# Fitting an antibody to a copper-binding protein

This site on a copper-binding protein from Alphaproteobacteria mixes hydrophobic loop residues with charged side chains on neighbouring strands. A binder has to cover the greasy surface without stranding polar groups away from water. All structures and outcomes here are computed, and none has been measured.

Target: MTRSESLMLASLALTFPAATLAGQPDWSHPMPVHVDLSSFKFAPATIRLKAGQPVLLHLVNASSGGHDFTAKDFFAAASVRSSDAAKISKGSIEVAGHQSAEVALVPKAGRYSLRCSHAFHSTLGMKGTILVQ

Starting antibody Fv: VH: EVQLVQSGAEVKKPGESLKISCKGSGYTSPDVFTGWVRQMPGKGLEWMGIIELDTLFIRYSPSFQGQVTISADKSITTAYLQWSSLKASDTAMYYCARHYSERKSVDTHWGQGTLVTVSS VL: DIVMTQTPLSSPVTLGQPASISCRSSQSLLLDDDTNFLYWLQQRPGQPPRLLIYEARKRDSGVPDRFSGSGAGTDFTLKISRVEAEDVGVYYCMQGFEHPLTFGGGTKVEIK

This is the structural model for those sequences.
Amino acid sequence: MTRSESLMLASLALTFPAATLAGQPDWSHPMPVHVDLSSFKFAPATIRLKAGQPVLLHLVNASSGGHDFTAKDFFAAASVRSSDAAKISKGSIEVAGHQSAEVALVPKAGRYSLRCSHAFHSTLGMKGTILVQ
Amino acid sequence: EVQLVQSGAEVKKPGESLKISCKGSGYTSPDVFTGWVRQMPGKGLEWMGIIELDTLFIRYSPSFQGQVTISADKSITTAYLQWSSLKASDTAMYYCARHYSERKSVDTHWGQGTLVTVSS
Amino acid sequence: DIVMTQTPLSSPVTLGQPASISCRSSQSLLLDDDTNFLYWLQQRPGQPPRLLIYEARKRDSGVPDRFSGSGAGTDFTLKISRVEAEDVGVYYCMQGFEHPLTFGGGTKVEIK
Repeated sequence: MTRSESLMLASLALTFPAATLAGQPDWSHPMPVHVDLSSFKFAPATIRLKAGQPVLLHLVNASSGGHDFTAKDFFAAASVRSSDAAKISKGSIEVAGHQSAEVALVPKAGRYSLRCSHAFHSTLGMKGTILVQ
Repeated sequence: EVQLVQSGAEVKKPGESLKISCKGSGYTSPDVFTGWVRQMPGKGLEWMGIIELDTLFIRYSPSFQGQVTISADKSITTAYLQWSSLKASDTAMYYCARHYSERKSVDTHWGQGTLVTVSS
Repeated sequence: DIVMTQTPLSSPVTLGQPASISCRSSQSLLLDDDTNFLYWLQQRPGQPPRLLIYEARKRDSGVPDRFSGSGAGTDFTLKISRVEAEDVGVYYCMQGFEHPLTFGGGTKVEIK
């Protein structure tokens, strides 16, 4: 047990949000988070994130029909990269058939509902959970 | 304007097969669902299942799973409800309906109904 | 399955008087704080059902303002402020919260 492993602790500290150092989140290397949207599910259905860690949310709709990623409380609590804010409308990201979307954000601790708001999609099972610990 | 026109009334005997239709016009969204609803004589409404015309995705109420077949031909904007072997208890009015979104423009259109009478 | 319970089963009313129909769900129909997946249908004698109210409180296009919906969560009400002869029929609540879609048992409104 030596102080030479403090370099590994400093490396862990480098993954800490840079908001306290620069007054803004460090958007240079957000952790990629991939979510597939299909009829009628999110994959994964439970999205696990770390509070305070910048993420790049990558939403992919390989199906022909439109889907969205609706998580009103999740987006309201998060710090969204300003250049991506317009991609979110009423707590929702629309992803047309065969398209994808990317949004960088810093999530806040909590448990959030996720659904597709398209007609009957949540009724048919297109629901999920975002767990930020 | 969405219109749903169903096939005509049917008088059948137990054990016979039957396929009834619901032809739609004016569908403008890939998220359109056509549902089937049973109303037994003097009774309320029962949801049987739905189909999304664009993807042909189908979901049945558990009560009707294995009892009927829902299908569609999207080239003619038509949904179908089918029995391989009718029972007297299948005597009912059958409606098709466009089911609406929780978060989007709500527009529910109903077909005129198809009366199916099954008697020996 | 979500069970939808309507009361009363029958509502005979005098023309011009109000009617009130209750619907209760076995679980909350509220997904977001503003959205309740509860719908009211009208079925006039010999006709298919017709949408009256969506999302618990919103009137469908062309529905007279004497029809109003209220409630949230598990308890919902349809009111007709002044019943007219054309309002005779059976009224159903329906939930669209989760599969399978389910209906209330219906309430018959008739003129006494």

H: and L: mark the binder's heavy and light chains, and unprefixed residues belong to the target. Numbering is sequential along each chain. Each mutant is compared with the parent sequence, meaning the best design so far, and its mutations are carried forward only where stated.

## The heavy-chain loops and their neighbours

H:Asp31 grazes Gly66, His118 and His121, while H:Thr55 has no stable contact. In CDR-H3, H:Arg103 and H:Lys104 brush Ser117, the lysine also Glu94 and His118. Do H:Asp31→Asn, H:Thr55→Asn, H:Arg103→Thr and H:Lys104→Arg tighten or loosen the complex?

Result: The modelled complex tightens, and this mutant becomes the parent sequence. H:Arg104 forms salt bridges with Asp68 and Glu94, hydrogen-bonds to Ser92 and Ser117, and lies against His118. H:Thr103 pairs backbones with Ala119. Arginine's broad guanidinium group probably reaches more partners than lysine can, although no mutation is tested alone.

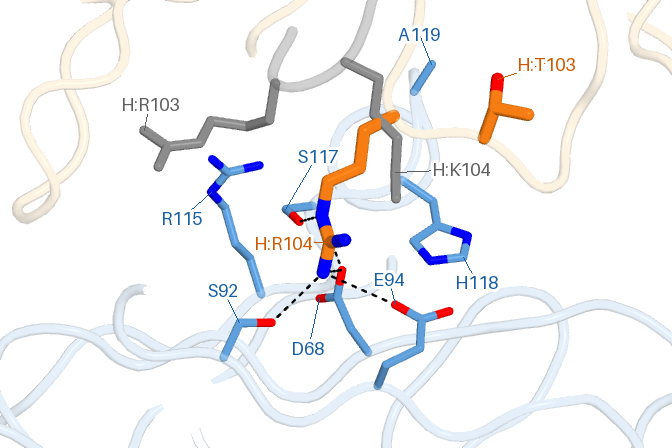
H:Lys104→Arg and H:Arg103→Thr near Asp68, Glu94 and Ala119, with old side chains gray, new ones orange and target residues blue. In every panel, a dashed line is a polar contact in that particular model; a bond that most other predictions lack is treated as absent in the text.

H:Phe57 in CDR-H2 rests on Phe40 and Leu124. H:Ile50 skims Leu124, H:Ser105 Ala119, and L:Thr35 Arg115. If only improved binders merit testing, does a mutant with H:Ile50→Met, H:Phe57→Val, H:Ser105→Trp and L:Thr35→Trp qualify?

Result: It doesn't; predicted binding falls sharply. H:Val57 trades Leu124 for Ser39, H:Met50 meets Leu124, and L:Trp35 covers Arg115 and Ser117. CDR-H3 loses bonds to Asp68 and His121, perhaps displaced by the added bulk.

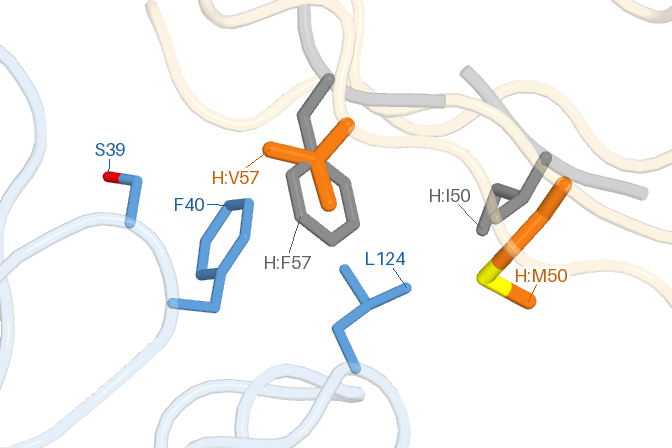
H:Phe57→Val and H:Ile50→Met beside Ser39, Phe40 and Leu124.

H:Phe57 covers Phe40 and Leu124, H:Arg104 bridges Asp68 and Glu94, and H:Ser105 grazes Ala119. What do H:Phe57→Val, H:Arg104→Phe and H:Ser105→Gly do to the interaction?

Result: They loosen the predicted interaction. The valine again leaves Leu124, the glycine has no lasting contact, and H:Phe104 only brushes Ser117. An uncharged ring probably suits this acidic patch poorly.

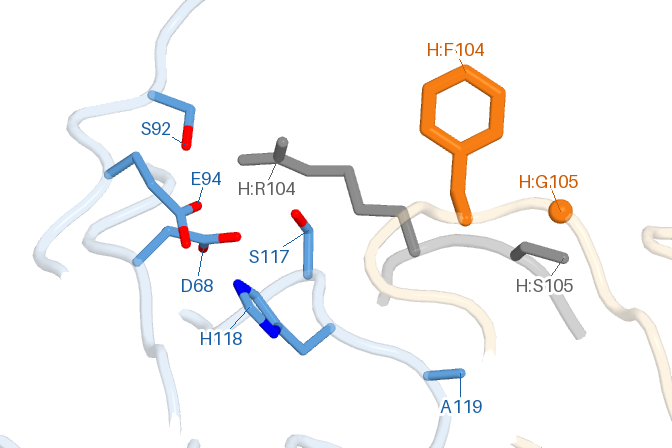
H:Arg104→Phe and H:Ser105→Gly near Asp68, Glu94 and Ser117.

## Around Phe120, Thr123 and Arg115

H:Glu52 contacts Phe40, and H:His99 contacts Ala119 and Phe120. L:Asp32 hydrogen-bonds to Ser113 near the like-charged Asp73, and the L:Gly96 backbone bonds to Thr123. How do H:Glu52→Ile, H:His99→Ser, L:Asp32→Ser and L:Gly96→Thr alter the interaction?

Result: The computed interaction is diminished. The new residues keep most partners and L:Thr96 adds Phe120, but H:Phe33 shifts from Phe40, His121 and Leu124 to Phe120. That indirect loss may outweigh any relief of charge repulsion.

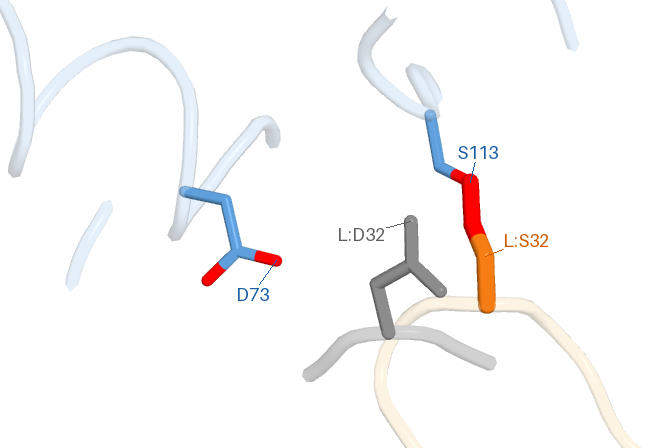
L:Asp32→Ser beside Asp73 and Ser113.

H:Val106 skims Ala119, L:Leu31 leans on Arg115, and L:Gly96 in CDR-L3 bonds to Thr123. Do H:Val106→Gly, L:Leu31→Glu and L:Gly96→Thr tighten or loosen the complex?

Result: The modelled complex tightens, and this mutant becomes the parent sequence. L:Thr96 keeps the backbone bond and adds Phe120, L:Glu31 lies against Arg115, and H:Gly106 has no stable contact. Better coverage of Phe120 and a charge complementing Arg115 may both help, though the previous mutant shows that this threonine guarantees no gain.

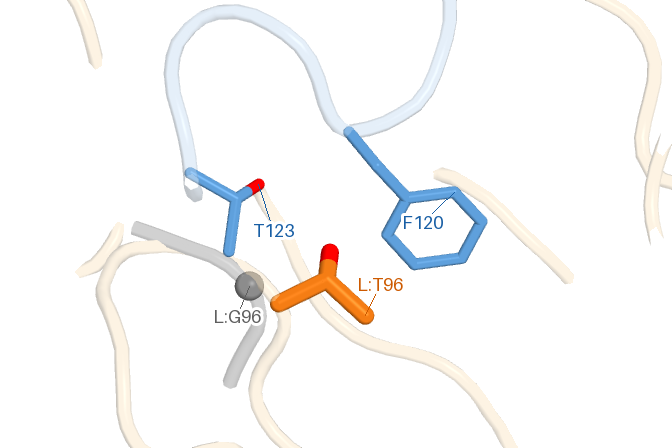
L:Gly96→Thr beside Phe120 and Thr123.

L:Asp33 touches Lys72 and forms a salt bridge with Arg115. L:Thr96 engages Phe120 and Thr123, which L:Leu101 only grazes. Does a mutant with L:Asp33→Trp, L:Thr96→Gln and L:Leu101→Phe qualify as an improvement?

Result: It doesn't; predicted binding drops steeply. L:Gln96 and L:Phe101 both contact Phe120, but L:Trp33 retains only Lys72. Arg115 also loses L:Thr35 and L:Phe37, so disruption of CDR-L1 is a plausible cause.

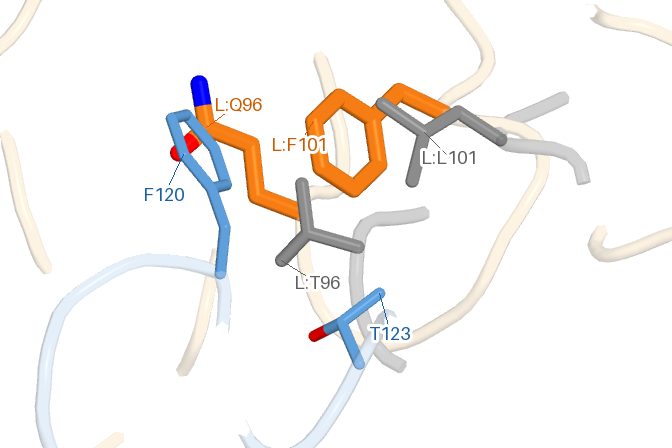
L:Thr96→Gln and L:Leu101→Phe beside Phe120 and Thr123.

## Phe40 and the histidine-bearing loop

H:Glu52 lies against Phe40 and L:Phe37 against Arg115, while H:Asp107 has no regular target partner. What do H:Glu52→Ile, H:Asp107→Phe and L:Phe37→Leu do to the interaction?

Result: They greatly loosen the predicted interaction. H:Ile52 keeps Phe40 and H:Phe107 reaches Phe120, but L:Leu37 leaves Arg115, and H:Phe57 loses Phe40 and Leu124. Isoleucine at H:52 may again be unsettling an aromatic neighbour.

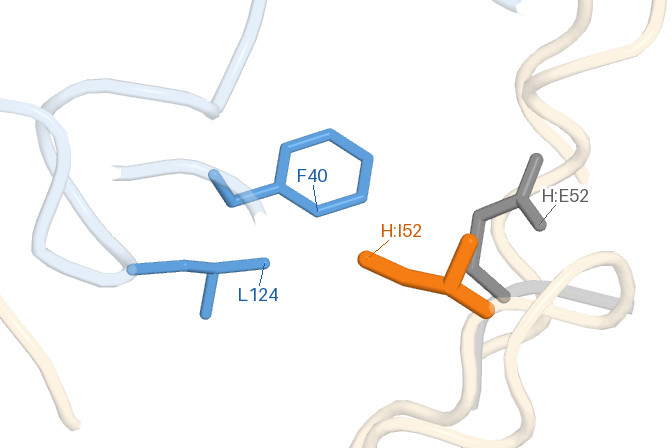
H:Glu52→Ile near Phe40 and Leu124.

The H:Ser101 backbone bonds to His121, H:Asp107 stays clear of the target, and L:Glu98 brushes Thr123. How do H:Ser101→Trp, H:Asp107→Phe and L:Glu98→Gln alter the interaction?

Result: The computed interaction is diminished. H:Trp101 reaches Phe40, Gly65, Gly66 and His121, and H:Phe107 meets Phe120. However, H:Glu102 and H:Thr103 lose their backbone bonds to His118 and Ala119, suggesting that the rings cost CDR-H3 its close fit.

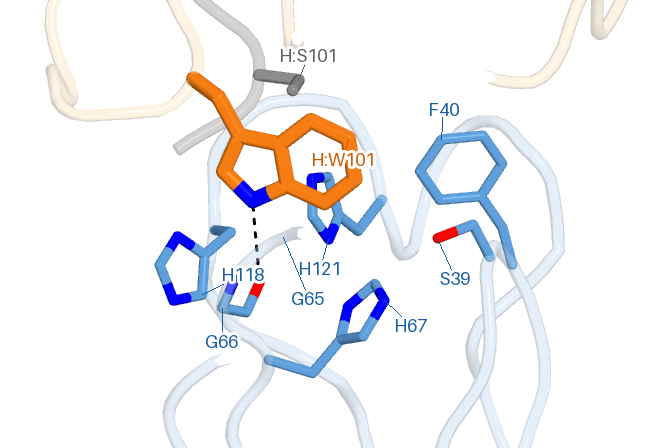
H:Ser101→Trp among Phe40, Gly65, Gly66 and His121.

H:Glu102 engages Gly65, Gly66 and His118, next to H:Ser101 on His121. H:Phe57 covers Phe40 and Leu124, and L:Thr96 meets Phe120 and Thr123. Do H:Phe57→Val, H:Ser101→Trp, H:Glu102→Asn and L:Thr96→Ser tighten or loosen the complex?

Result: The modelled complex loosens greatly. L:Ser96 keeps its partners and H:Val57 keeps Phe40, but H:Trp101 and H:Asn102 hardly reach the target. H:Thr103 and H:Arg104 also lose contacts, so CDR-H3 appears to be pulling away.

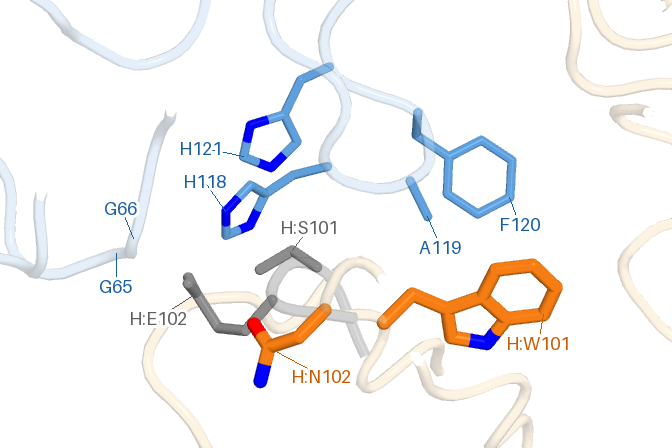
H:Ser101→Trp and H:Glu102→Asn near Gly65, Gly66, His118 and His121.

## Aromatic side chains on both chains

H:Phe57 rests on Phe40 and shares Leu124 with H:Arg59, while L:Tyr39 meets Phe120. Does a mutant with H:Phe57→Ile, H:Arg59→Leu and L:Tyr39→Met qualify as an improvement?

Result: It doesn't; predicted binding is much weaker. H:Ile57 touches Ser39 and Phe40, H:Leu59 keeps Leu124, and L:Met39 keeps Phe120. Flat rings may fit better here, but the contacts alone do not explain so large a drop.

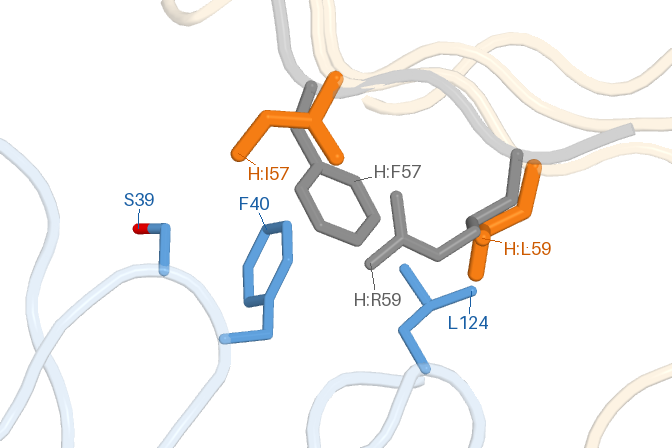
H:Phe57→Ile and H:Arg59→Leu beside Ser39, Phe40 and Leu124.

H:Glu52 touches Phe40, L:Asp32 bonds to Ser113, and L:Phe97 skims Ser122, Thr123 and Lys127. What do H:Glu52→Ile, L:Asp32→Ser and L:Phe97→Tyr do to the interaction?

Result: They sharply loosen the predicted interaction. L:Tyr97 stays peripheral, H:Ile52 keeps Phe40, and L:Ser32 loses the hydrogen bond. The likelier cost is that H:Phe33 leaves Phe40, His121 and Leu124, as in the earlier mutant combining H:Ile52 and L:Ser32.

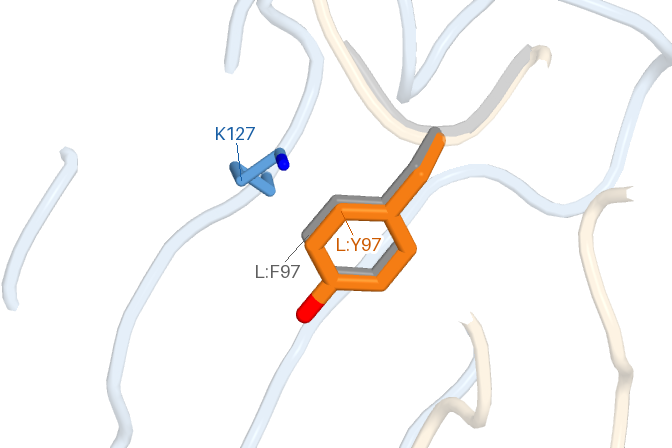
L:Phe97→Tyr near Lys127.

H:Arg104 bridges Asp68 and Glu94, L:Thr35 bonds to Arg115, L:Tyr39 meets Phe120, and L:Phe97 grazes the Thr123 region. How do H:Arg104→Tyr, L:Thr35→Val, L:Tyr39→Leu and L:Phe97→Leu alter the interaction?

Result: The computed interaction is greatly diminished. H:Tyr104 settles on Ala119, L:Val35 and L:Leu39 disengage, and L:Leu97 stays marginal. Losses on both chains probably add up.

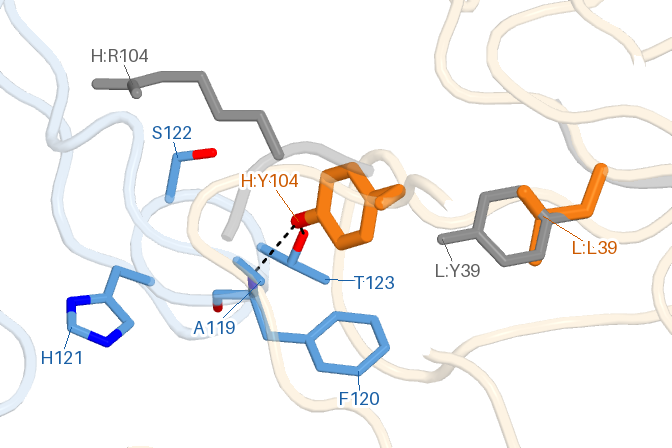
H:Arg104→Tyr and L:Tyr39→Leu near Ala119 and Phe120, with the old binder overlaid on the new pose.

H:Ile50 skims Leu124, H:Phe57 covers it and Phe40, H:Ser101 bonds to His121, and H:Arg104 pairs with Asp68 and Glu94. Do H:Ile50→Phe, H:Phe57→Ile, H:Ser101→Thr and H:Arg104→Phe tighten or loosen the complex?

Result: The modelled complex is far looser. H:Phe50 gains Leu124 as H:Ile57 and H:Arg59 lose it, and H:Thr101 preserves the His121 bond. H:Phe104 touches only Ser117, and the new packing seemingly cannot replace arginine's polar network.

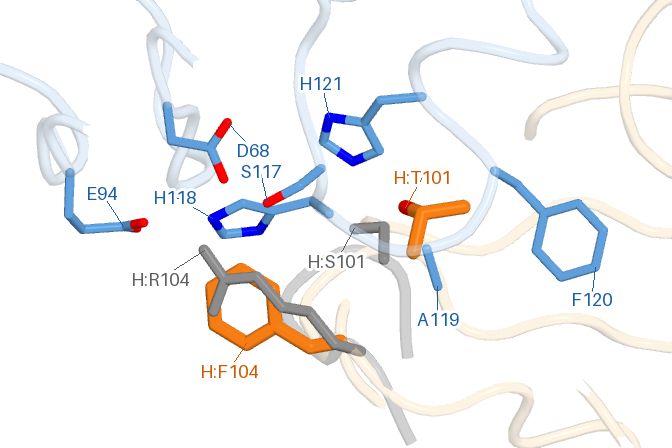
H:Arg104→Phe and H:Ser101→Thr near Asp68, Glu94, Ser117 and His121.

H:Phe33 in CDR-H1 nestles among Phe40, Phe120, His121 and Leu124. H:Phe57 shares Phe40 and Leu124, L:Phe37 contacts Arg115, and L:Tyr39 contacts Phe120. Does a mutant with H:Phe33→Tyr, H:Phe57→Met, L:Phe37→Thr and L:Tyr39→Trp qualify as an improvement?

Result: It doesn't; predicted binding is about flat. H:Tyr33 hydrogen-bonds to His121, H:Met57 keeps Phe40, L:Trp39 keeps Phe120, and L:Thr37 only brushes Arg115. New hydrogen bonds, including others to the Ser64 and Leu124 backbones, may offset the loss of H:Arg104's salt bridges.

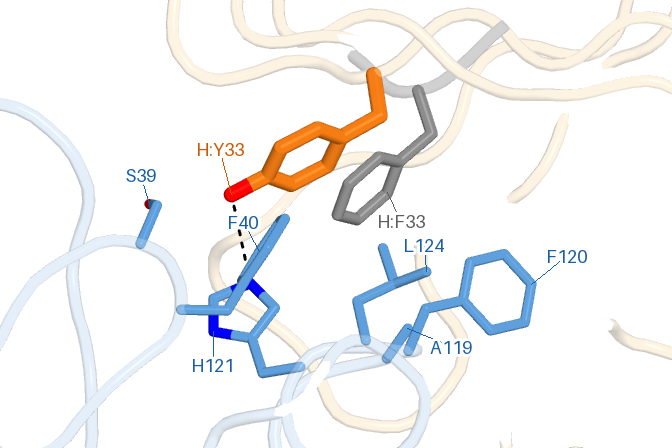
H:Phe33→Tyr among Phe40, Phe120, His121 and Leu124.

H:Ile50 grazes Leu124, H:Glu52 rests on Phe40, and L:Tyr39 on Phe120. What do H:Ile50→Met, H:Glu52→Arg and L:Tyr39→Asp do to the interaction?

Result: They loosen the predicted interaction. H:Met50 reaches Leu124 and H:Arg52 bonds to His121, but H:Phe33 and H:Ser101 lose that histidine. L:Asp39 leaves Phe120, probably being too short and polar for it.

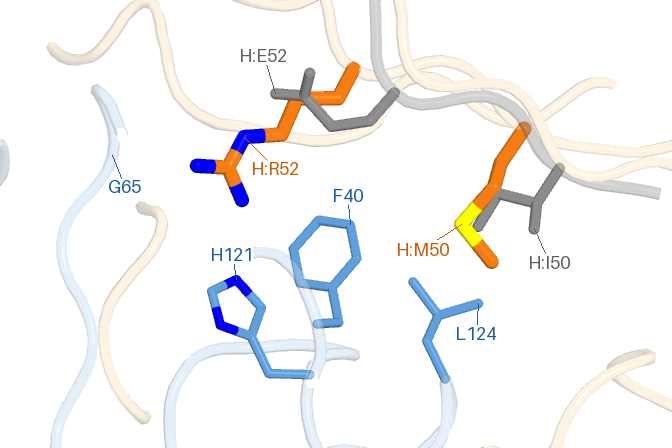
H:Glu52→Arg and H:Ile50→Met near Phe40, His121 and Leu124.

## The whole interface

The best design carries H:Asp31→Asn, H:Thr55→Asn, H:Arg103→Thr, H:Lys104→Arg, H:Val106→Gly, L:Leu31→Glu and L:Gly96→Thr. It is predicted to bind far better than the start, with a confidently modelled interface.

Final sequence: VH: EVQLVQSGAEVKKPGESLKISCKGSGYTSPNVFTGWVRQMPGKGLEWMGIIELDNLFIRYSPSFQGQVTISADKSITTAYLQWSSLKASDTAMYYCARHYSETRSGDTHWGQGTLVTVSS VL: DIVMTQTPLSSPVTLGQPASISCRSSQSLLEDDDTNFLYWLQQRPGQPPRLLIYEARKRDSGVPDRFSGSGAGTDFTLKISRVEAEDVGVYYCMQTFEHPLTFGGGTKVEIK

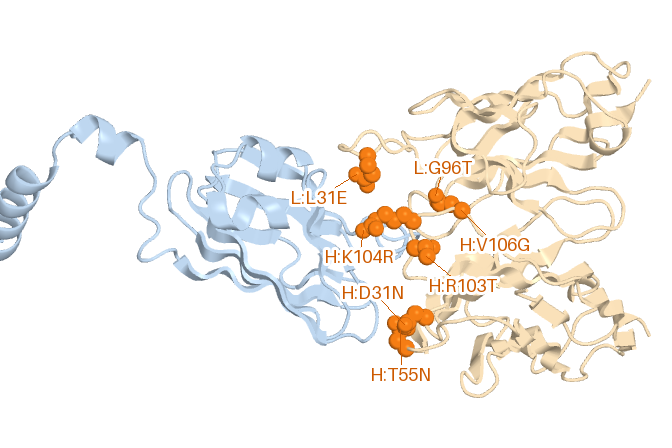
The final complex, with the target pale blue, the binder pale orange and side chains that differ from the start as orange spheres.

The predictions favor a hydrophobic centre flanked by complementary charges. H:Phe33 and H:Phe57 cover Phe40 and Leu124, while aromatic L:Tyr39 and compact L:Thr96 meet Phe120. A small residue at H:101, followed by H:Glu102 and H:Thr103, supports backbone bonds to the target's histidine-bearing loop. Arginine at H:104 suits Asp68 and Glu94, and an acidic CDR-L1, notably L:Asp33, suits Arg115.

Because the mutations come in groups, the cautions are inferences. The predictions disfavor aromatics at H:104, tryptophan at H:101, isoleucine or arginine in place of H:Glu52, and non-aromatic residues at L:39. They also disfavor β-branched residues at H:57, where methionine appears tolerable. Added bulk is not expected to pay when it breaks existing backbone hydrogen bonds.